# Mutating a helical minibinder against a Reichenbachiella sigma factor

The target was a sigma-70 family RNA polymerase sigma factor from Reichenbachiella sp., possibly just one domain of it.

Target sequence: MKTLTTDPHIQIKEACERVFIRRYRIRDEDVIYNAMTSIIESYERVNDTIKNFEAWLIGAIHHAYCDYIFQKNRSKMFVNYDQVDDQWVRRELTESEYDLNLITSEINKLKPPYVEIVKKKLLEGKSHKEIAGEMQMNEATIRKYYSRSLPRLKERLKLITLIVFMMASFLIC

Starting binder, 67 residues: SNENQALYAALDEQAKTLARMYEEAIRSGASTARVELYRSGRELVLQAMLAVVFLAEIDEDEDDDDD

The site was mostly helical, with a greasy stretch from Thr161 to Ile172, a patch around His62, Ile103 and Leu122, and basic residues including Arg23, Arg25 and Lys154. Binder helix 1 lay along the greasy stretch, while helix 2 crossed the patch and presented its acidic end to the basic residues.

All structures and binding effects here were computed, with each interface judged by a structure prediction model rather than measured. Each mutant was built on the baseline, the best design up to that point.

## Q5L + V53Y

Predicted binding was essentially unchanged. On helix 1, Leu5 reached target Met77, where glutamine had no lasting partner. On helix 2, Tyr53 kept valine's contacts with target Tyr65 and Cys66 and added Tyr24. The binder moved and its Leu50 met target Leu100, but the added contacts brought no net benefit.

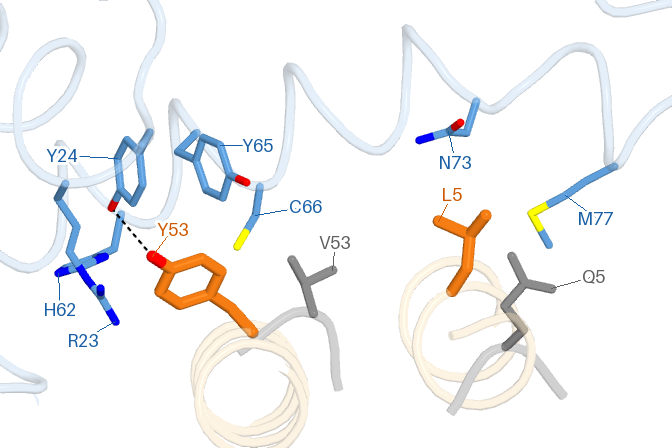
V53Y and Q5L with target Tyr24, Tyr65, Cys66 and Met77; old side chains are gray, new ones orange and target residues blue. Dashes in these pictures mark polar contacts in a single prediction; the text follows the consensus of the predictions, so the two can differ.

## L11Y + E43V

This mutant was far less likely to bind, by the model. Binder Leu11 had rested against target Phe165, while Glu43 on helix 2 had no regular partner. The mutant could not be placed reliably, leaving no new contacts to read. Burying tyrosine's hydroxyl may have been costly, but either mutation could have been responsible.

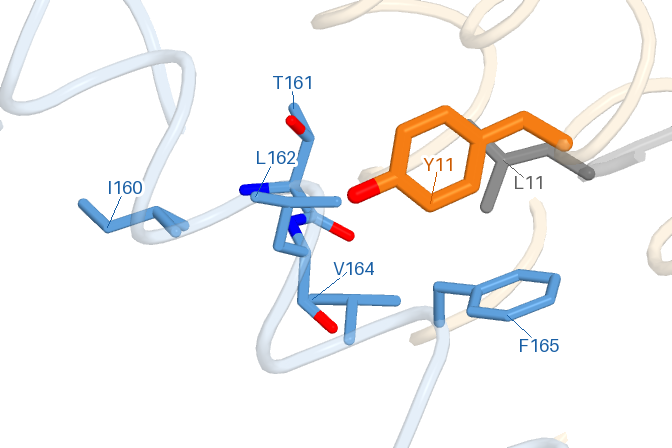
L11Y, overlaid on the earlier pose, with target Thr161, Val164 and Phe165.

## D64Q

The score hardly moved. Removing the charge at the end of helix 2 broke a salt bridge to target Arg25, and the binder repositioned with Gln64 unpartnered. That ion pair seemed dispensable.

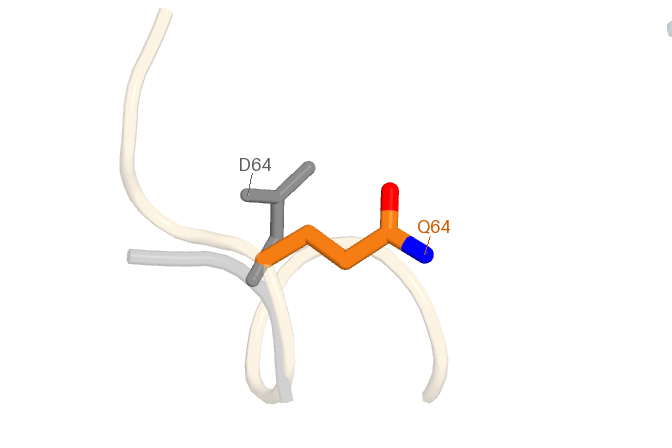
D64Q, with the old binder overlaid on the new pose and no target residue near enough to draw.

## L55M

Predicted binding held level. On helix 2, Leu55 had lain against target Lys154, Leu157 and Lys158, and methionine kept the latter two. As the binder adjusted, its Lys16 met target Asn73 and its Phe54 met Arg23. A flexible hydrophobic chain appeared an adequate substitute.

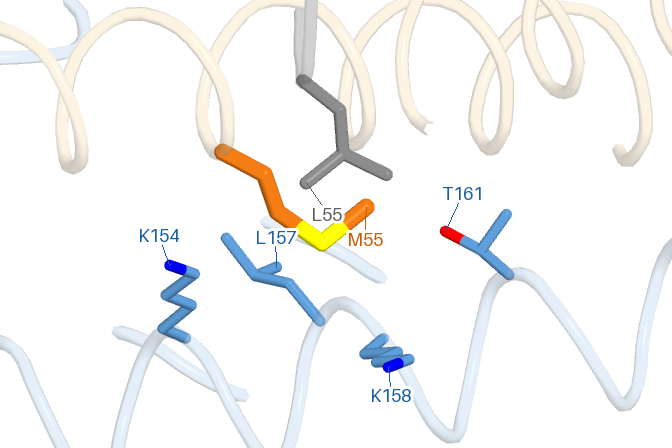
L55M beside target Lys154, Leu157 and Lys158.

## R42M + F54N

The model rated this helix 2 pair about equal to the baseline. Binder Phe54 had contacted target His62, Ile103, Leu122 and Leu123, whereas asparagine only hydrogen-bonded to Arg23. Met42 gained target Phe70, and the reseated binder's Tyr8 and Tyr22 reached Tyr65 and Phe70, though its Arg39 came near the like-charged Arg91. The gains may have offset the lost ring.

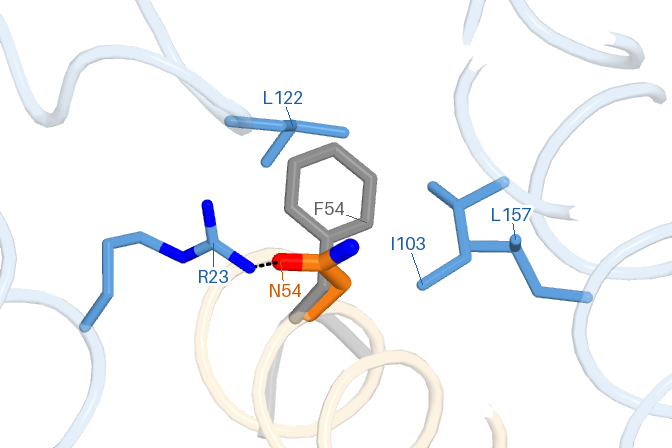
F54N, with the old binder overlaid on the new pose, near target Arg23, Ile103 and Leu122.

## V52S

There was no appreciable effect on predicted binding. Valine and serine both only grazed target Thr161, so this helix 2 position probably contributed little. A new salt bridge from binder Asp66 to target Arg143 brought no evident gain.

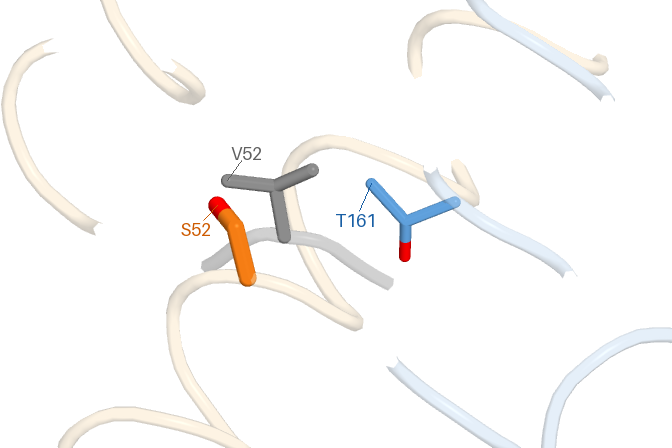
V52S next to target Thr161.

## Q47S

The mutant was about as likely to bind, by the model. On helix 2, Gln47 had touched target Asn101 and Leu102, and the shorter serine kept only Leu102. A small polar residue apparently sufficed.

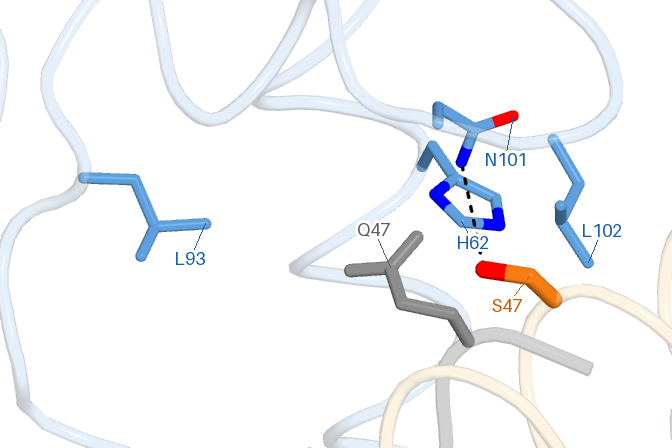
Q47S with target Asn101 and Leu102.

## A48Y

Predicted binding was weaker. On helix 2, Ala48 had sat against target Thr161 and Val164. Tyrosine added Leu102 and Ile160 but displaced the binder, suggesting that the ring was too large for this spot despite touching more of the target.

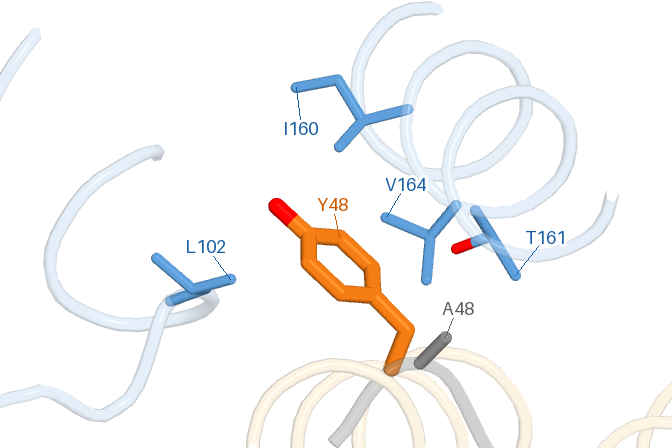
A48Y among target Leu102, Ile160, Thr161 and Val164.

## L18W

By the score, this was a draw. Tryptophan on helix 1 kept leucine's contacts with target Leu171 and Ile172 and added Ala168. However, the binder moved, its Gln14 lost Ile172, and its Leu37 and Tyr38 lost Leu171. The ring seemed to gain contact at its neighbors' expense.

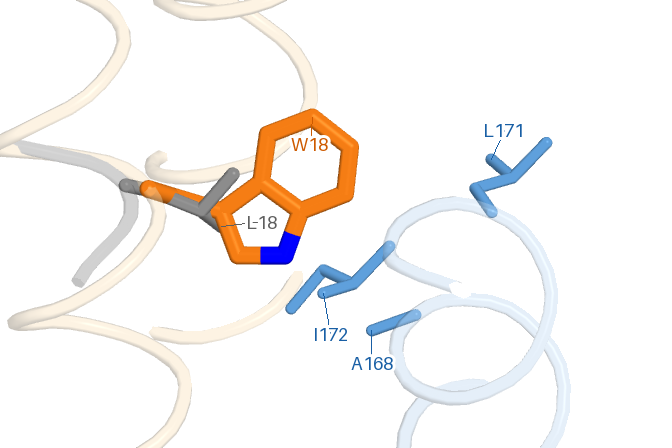
L18W, with the old binder overlaid on the new pose, by target Ala168, Leu171 and Ile172.

## L18I

Predicted binding stayed comparable. Like leucine, isoleucine touched target Leu171 and Ile172, and a repositioning brought binder Glu57 against target Leu122. Position 18 appeared to accept hydrophobic residues of several shapes.

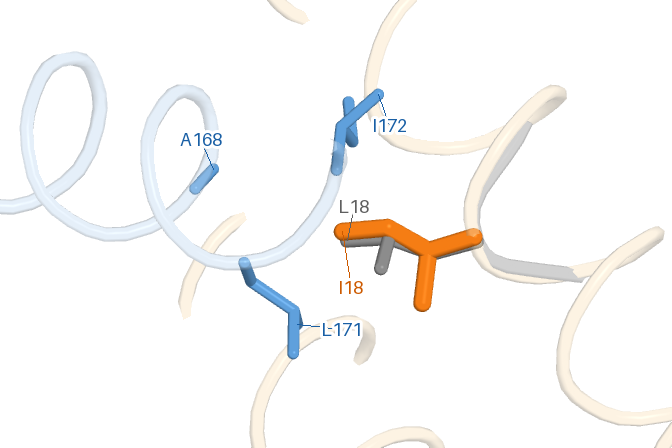
L18I, with the old binder overlaid on the new pose, by target Leu171 and Ile172.

## L11F

This mutation was predicted to strengthen binding, and it was carried into the baseline. Where leucine had reached only target Phe165, phenylalanine also covered Thr161 and Val164. The binder resettled: its Phe54 gained target Arg23, while its Ala48 lost Thr161 and its Ile58 lost Leu122.

The nonpolar ring probably filled this greasy surface better. Size alone was therefore unlikely to explain L11Y + E43V, which left the hydroxyl or E43V as suspects.

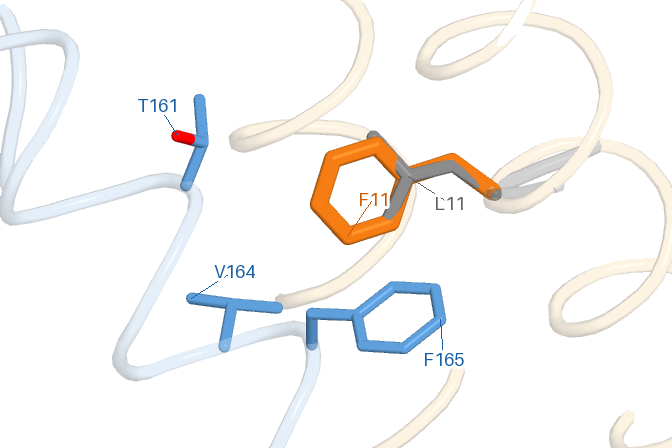
L11F, with the old binder overlaid on the new pose, against target Thr161, Val164 and Phe165.

## Y22H

Against the baseline, now carrying L11F, predicted binding was similar. Tyr22 on helix 1 had no consistent partner and histidine merely brushed target Glu92, as might be expected at an interface's edge.

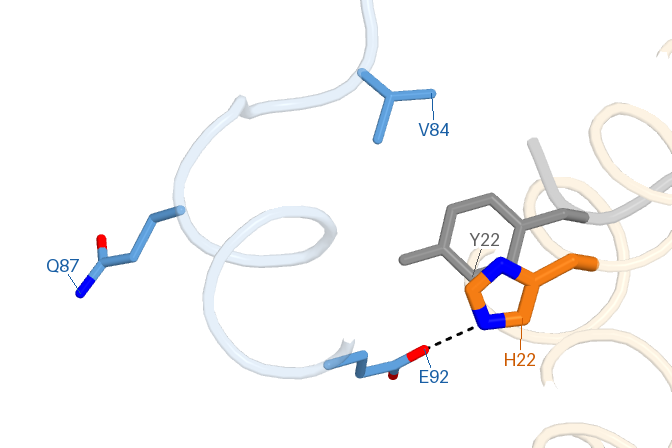
Y22H near target Val84, Gln87 and Glu92.

## E23D

The model saw little difference. Glu23 on helix 1 had made no dependable contact, and aspartate kept the charge while only skimming target Phe70 and Arg74.

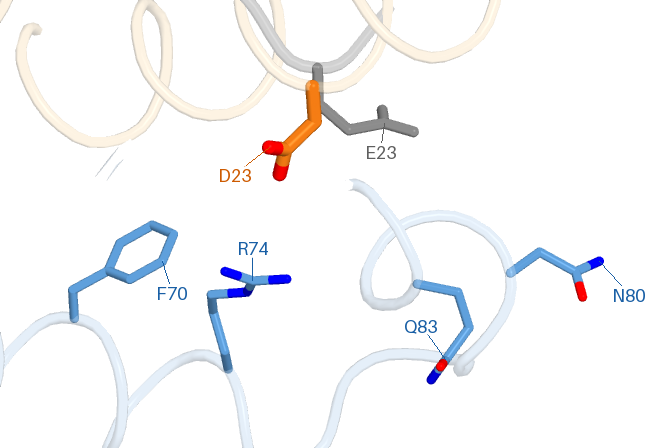
E23D near target Phe70 and Arg74.

## L55F

The mutant was inferior by the score. Phenylalanine kept target Leu157 and Lys158 but traded Lys154 for Thr161. The binder moved, bringing its Leu46 and Met49 to target Phe70, while its Leu50 gained Cys66 and lost Ile103. Methionine had also lost Lys154 without penalty, so the rigid ring's bulk was the likelier problem.

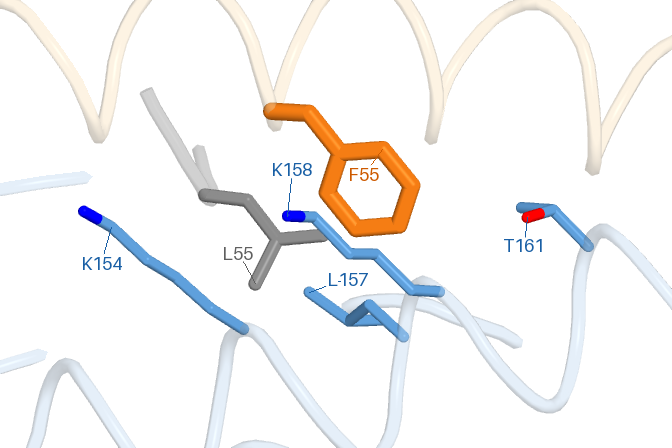
L55F with target Lys154, Leu157, Lys158 and Thr161.

## R20E + Y22H

Predicted binding neither rose nor fell noticeably. Neither helix 1 position engaged the target consistently before or after, which may explain why a charge reversal was tolerated. The binder's placement changed, and its Phe54 left target Arg23.

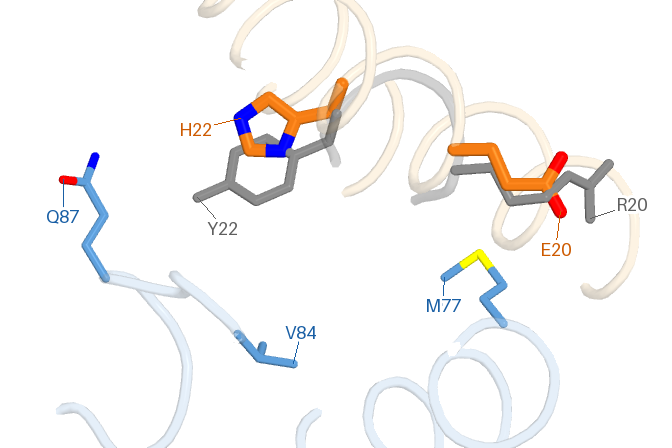
R20E and Y22H with target Met77, Val84 and Gln87.

## R39T + Q47F

This helix 2 pair was predicted to weaken binding. Binder Gln47 had touched target Asn101 and hydrogen-bonded to the Leu102 backbone, whereas phenylalanine only grazed Ile103. Position 39 swapped target Thr94 for His62. With the binder displaced, its Leu50 lost His62 and its Glu57 lost a salt bridge to Arg23.

Since serine had been tolerated at 47, a bulky nonpolar ring may have suited this loop poorly, though R39T could also have been at fault.

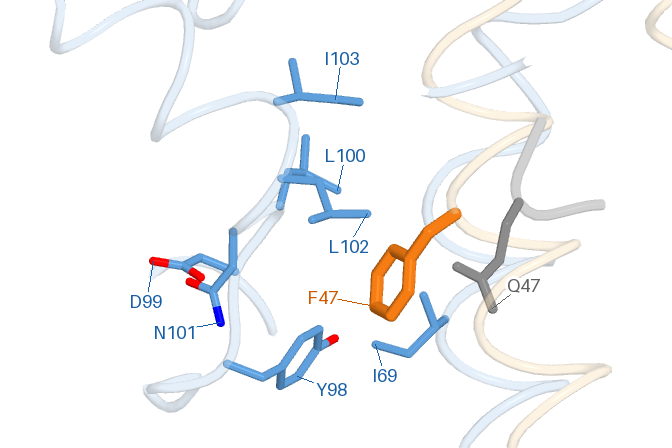
Q47F beside target Asn101, Leu102 and Ile103.

## K16T + E57Q

Predicted binding was stronger, and both mutations were kept. On helix 2, Gln57 replaced the salt bridge to target Arg23 with contact against Arg23 and Leu122 and a hydrogen bond to Arg25. On helix 1, Thr16 only brushed target Phe70, which lysine had leaned on.

Binder Tyr8 and Gln47 gained hydrogen bonds to target Tyr65 and the Asn101 backbone, and binder Ile26 reached Trp88. Meanwhile, binder Leu50 lost Ile103 and Phe54 lost Arg23. A neutral amide may have suited the mixed charged and greasy surface, but neither mutation was tested alone.

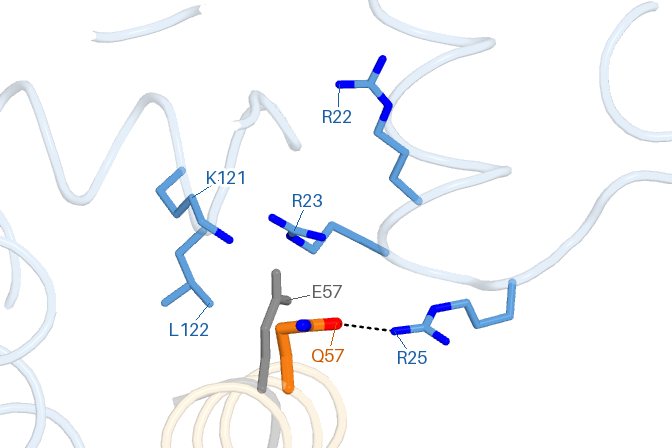
E57Q with target Arg23, Arg25 and Leu122.

## The final design and what the predictions favor

The best design was L11F + K16T + E57Q. It was far superior to the start by the score, with a confidently modelled interface.

Final sequence: SNENQALYAAFDEQATTLARMYEEAIRSGASTARVELYRSGRELVLQAMLAVVFLAQIDEDEDDDDD

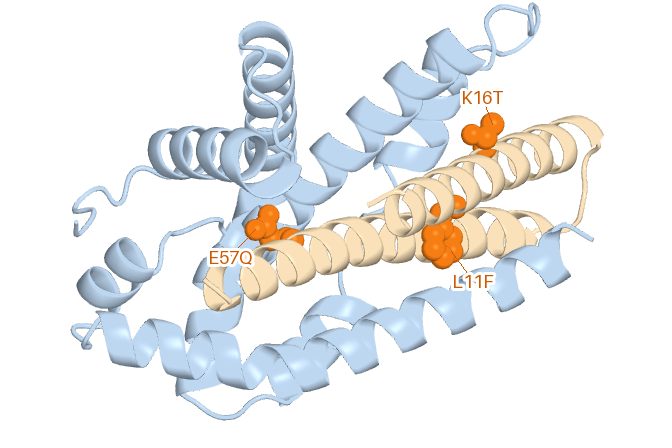
The final complex, with the target pale blue, the binder pale orange and side chains that differ from the start as orange spheres.

On binder helix 1, the predictions favored phenylalanine at 11, over target Thr161, Val164 and Phe165, the only mutation to help on its own. Gln14 hydrogen-bonded to target Ser169 and the Phe165 backbone but was never varied. Leucine, isoleucine and tryptophan all served at 18, against target Leu171 and Ile172.

On helix 2, they favored a small residue at 48, leucine or methionine at 55, and a polar residue at 47, beside the target's Asp99–Leu102 stretch. Binder Leu50, Phe54 and Ile58 covered the central patch, although Phe54 proved replaceable alongside R42M. Glutamine at 57 was favored together with Thr16. The acidic residues at 59–62 paired with target Arg25, Lys121 and Lys154, but their importance went untested.

The predictions argued against aromatic bulk at 48 and 55, and against the pairs L11Y + E43V and R39T + Q47F. Extra contacts alone were a poor guide: this target appeared to reward a ring at 11 while offering little room for new ones at 48 or 55.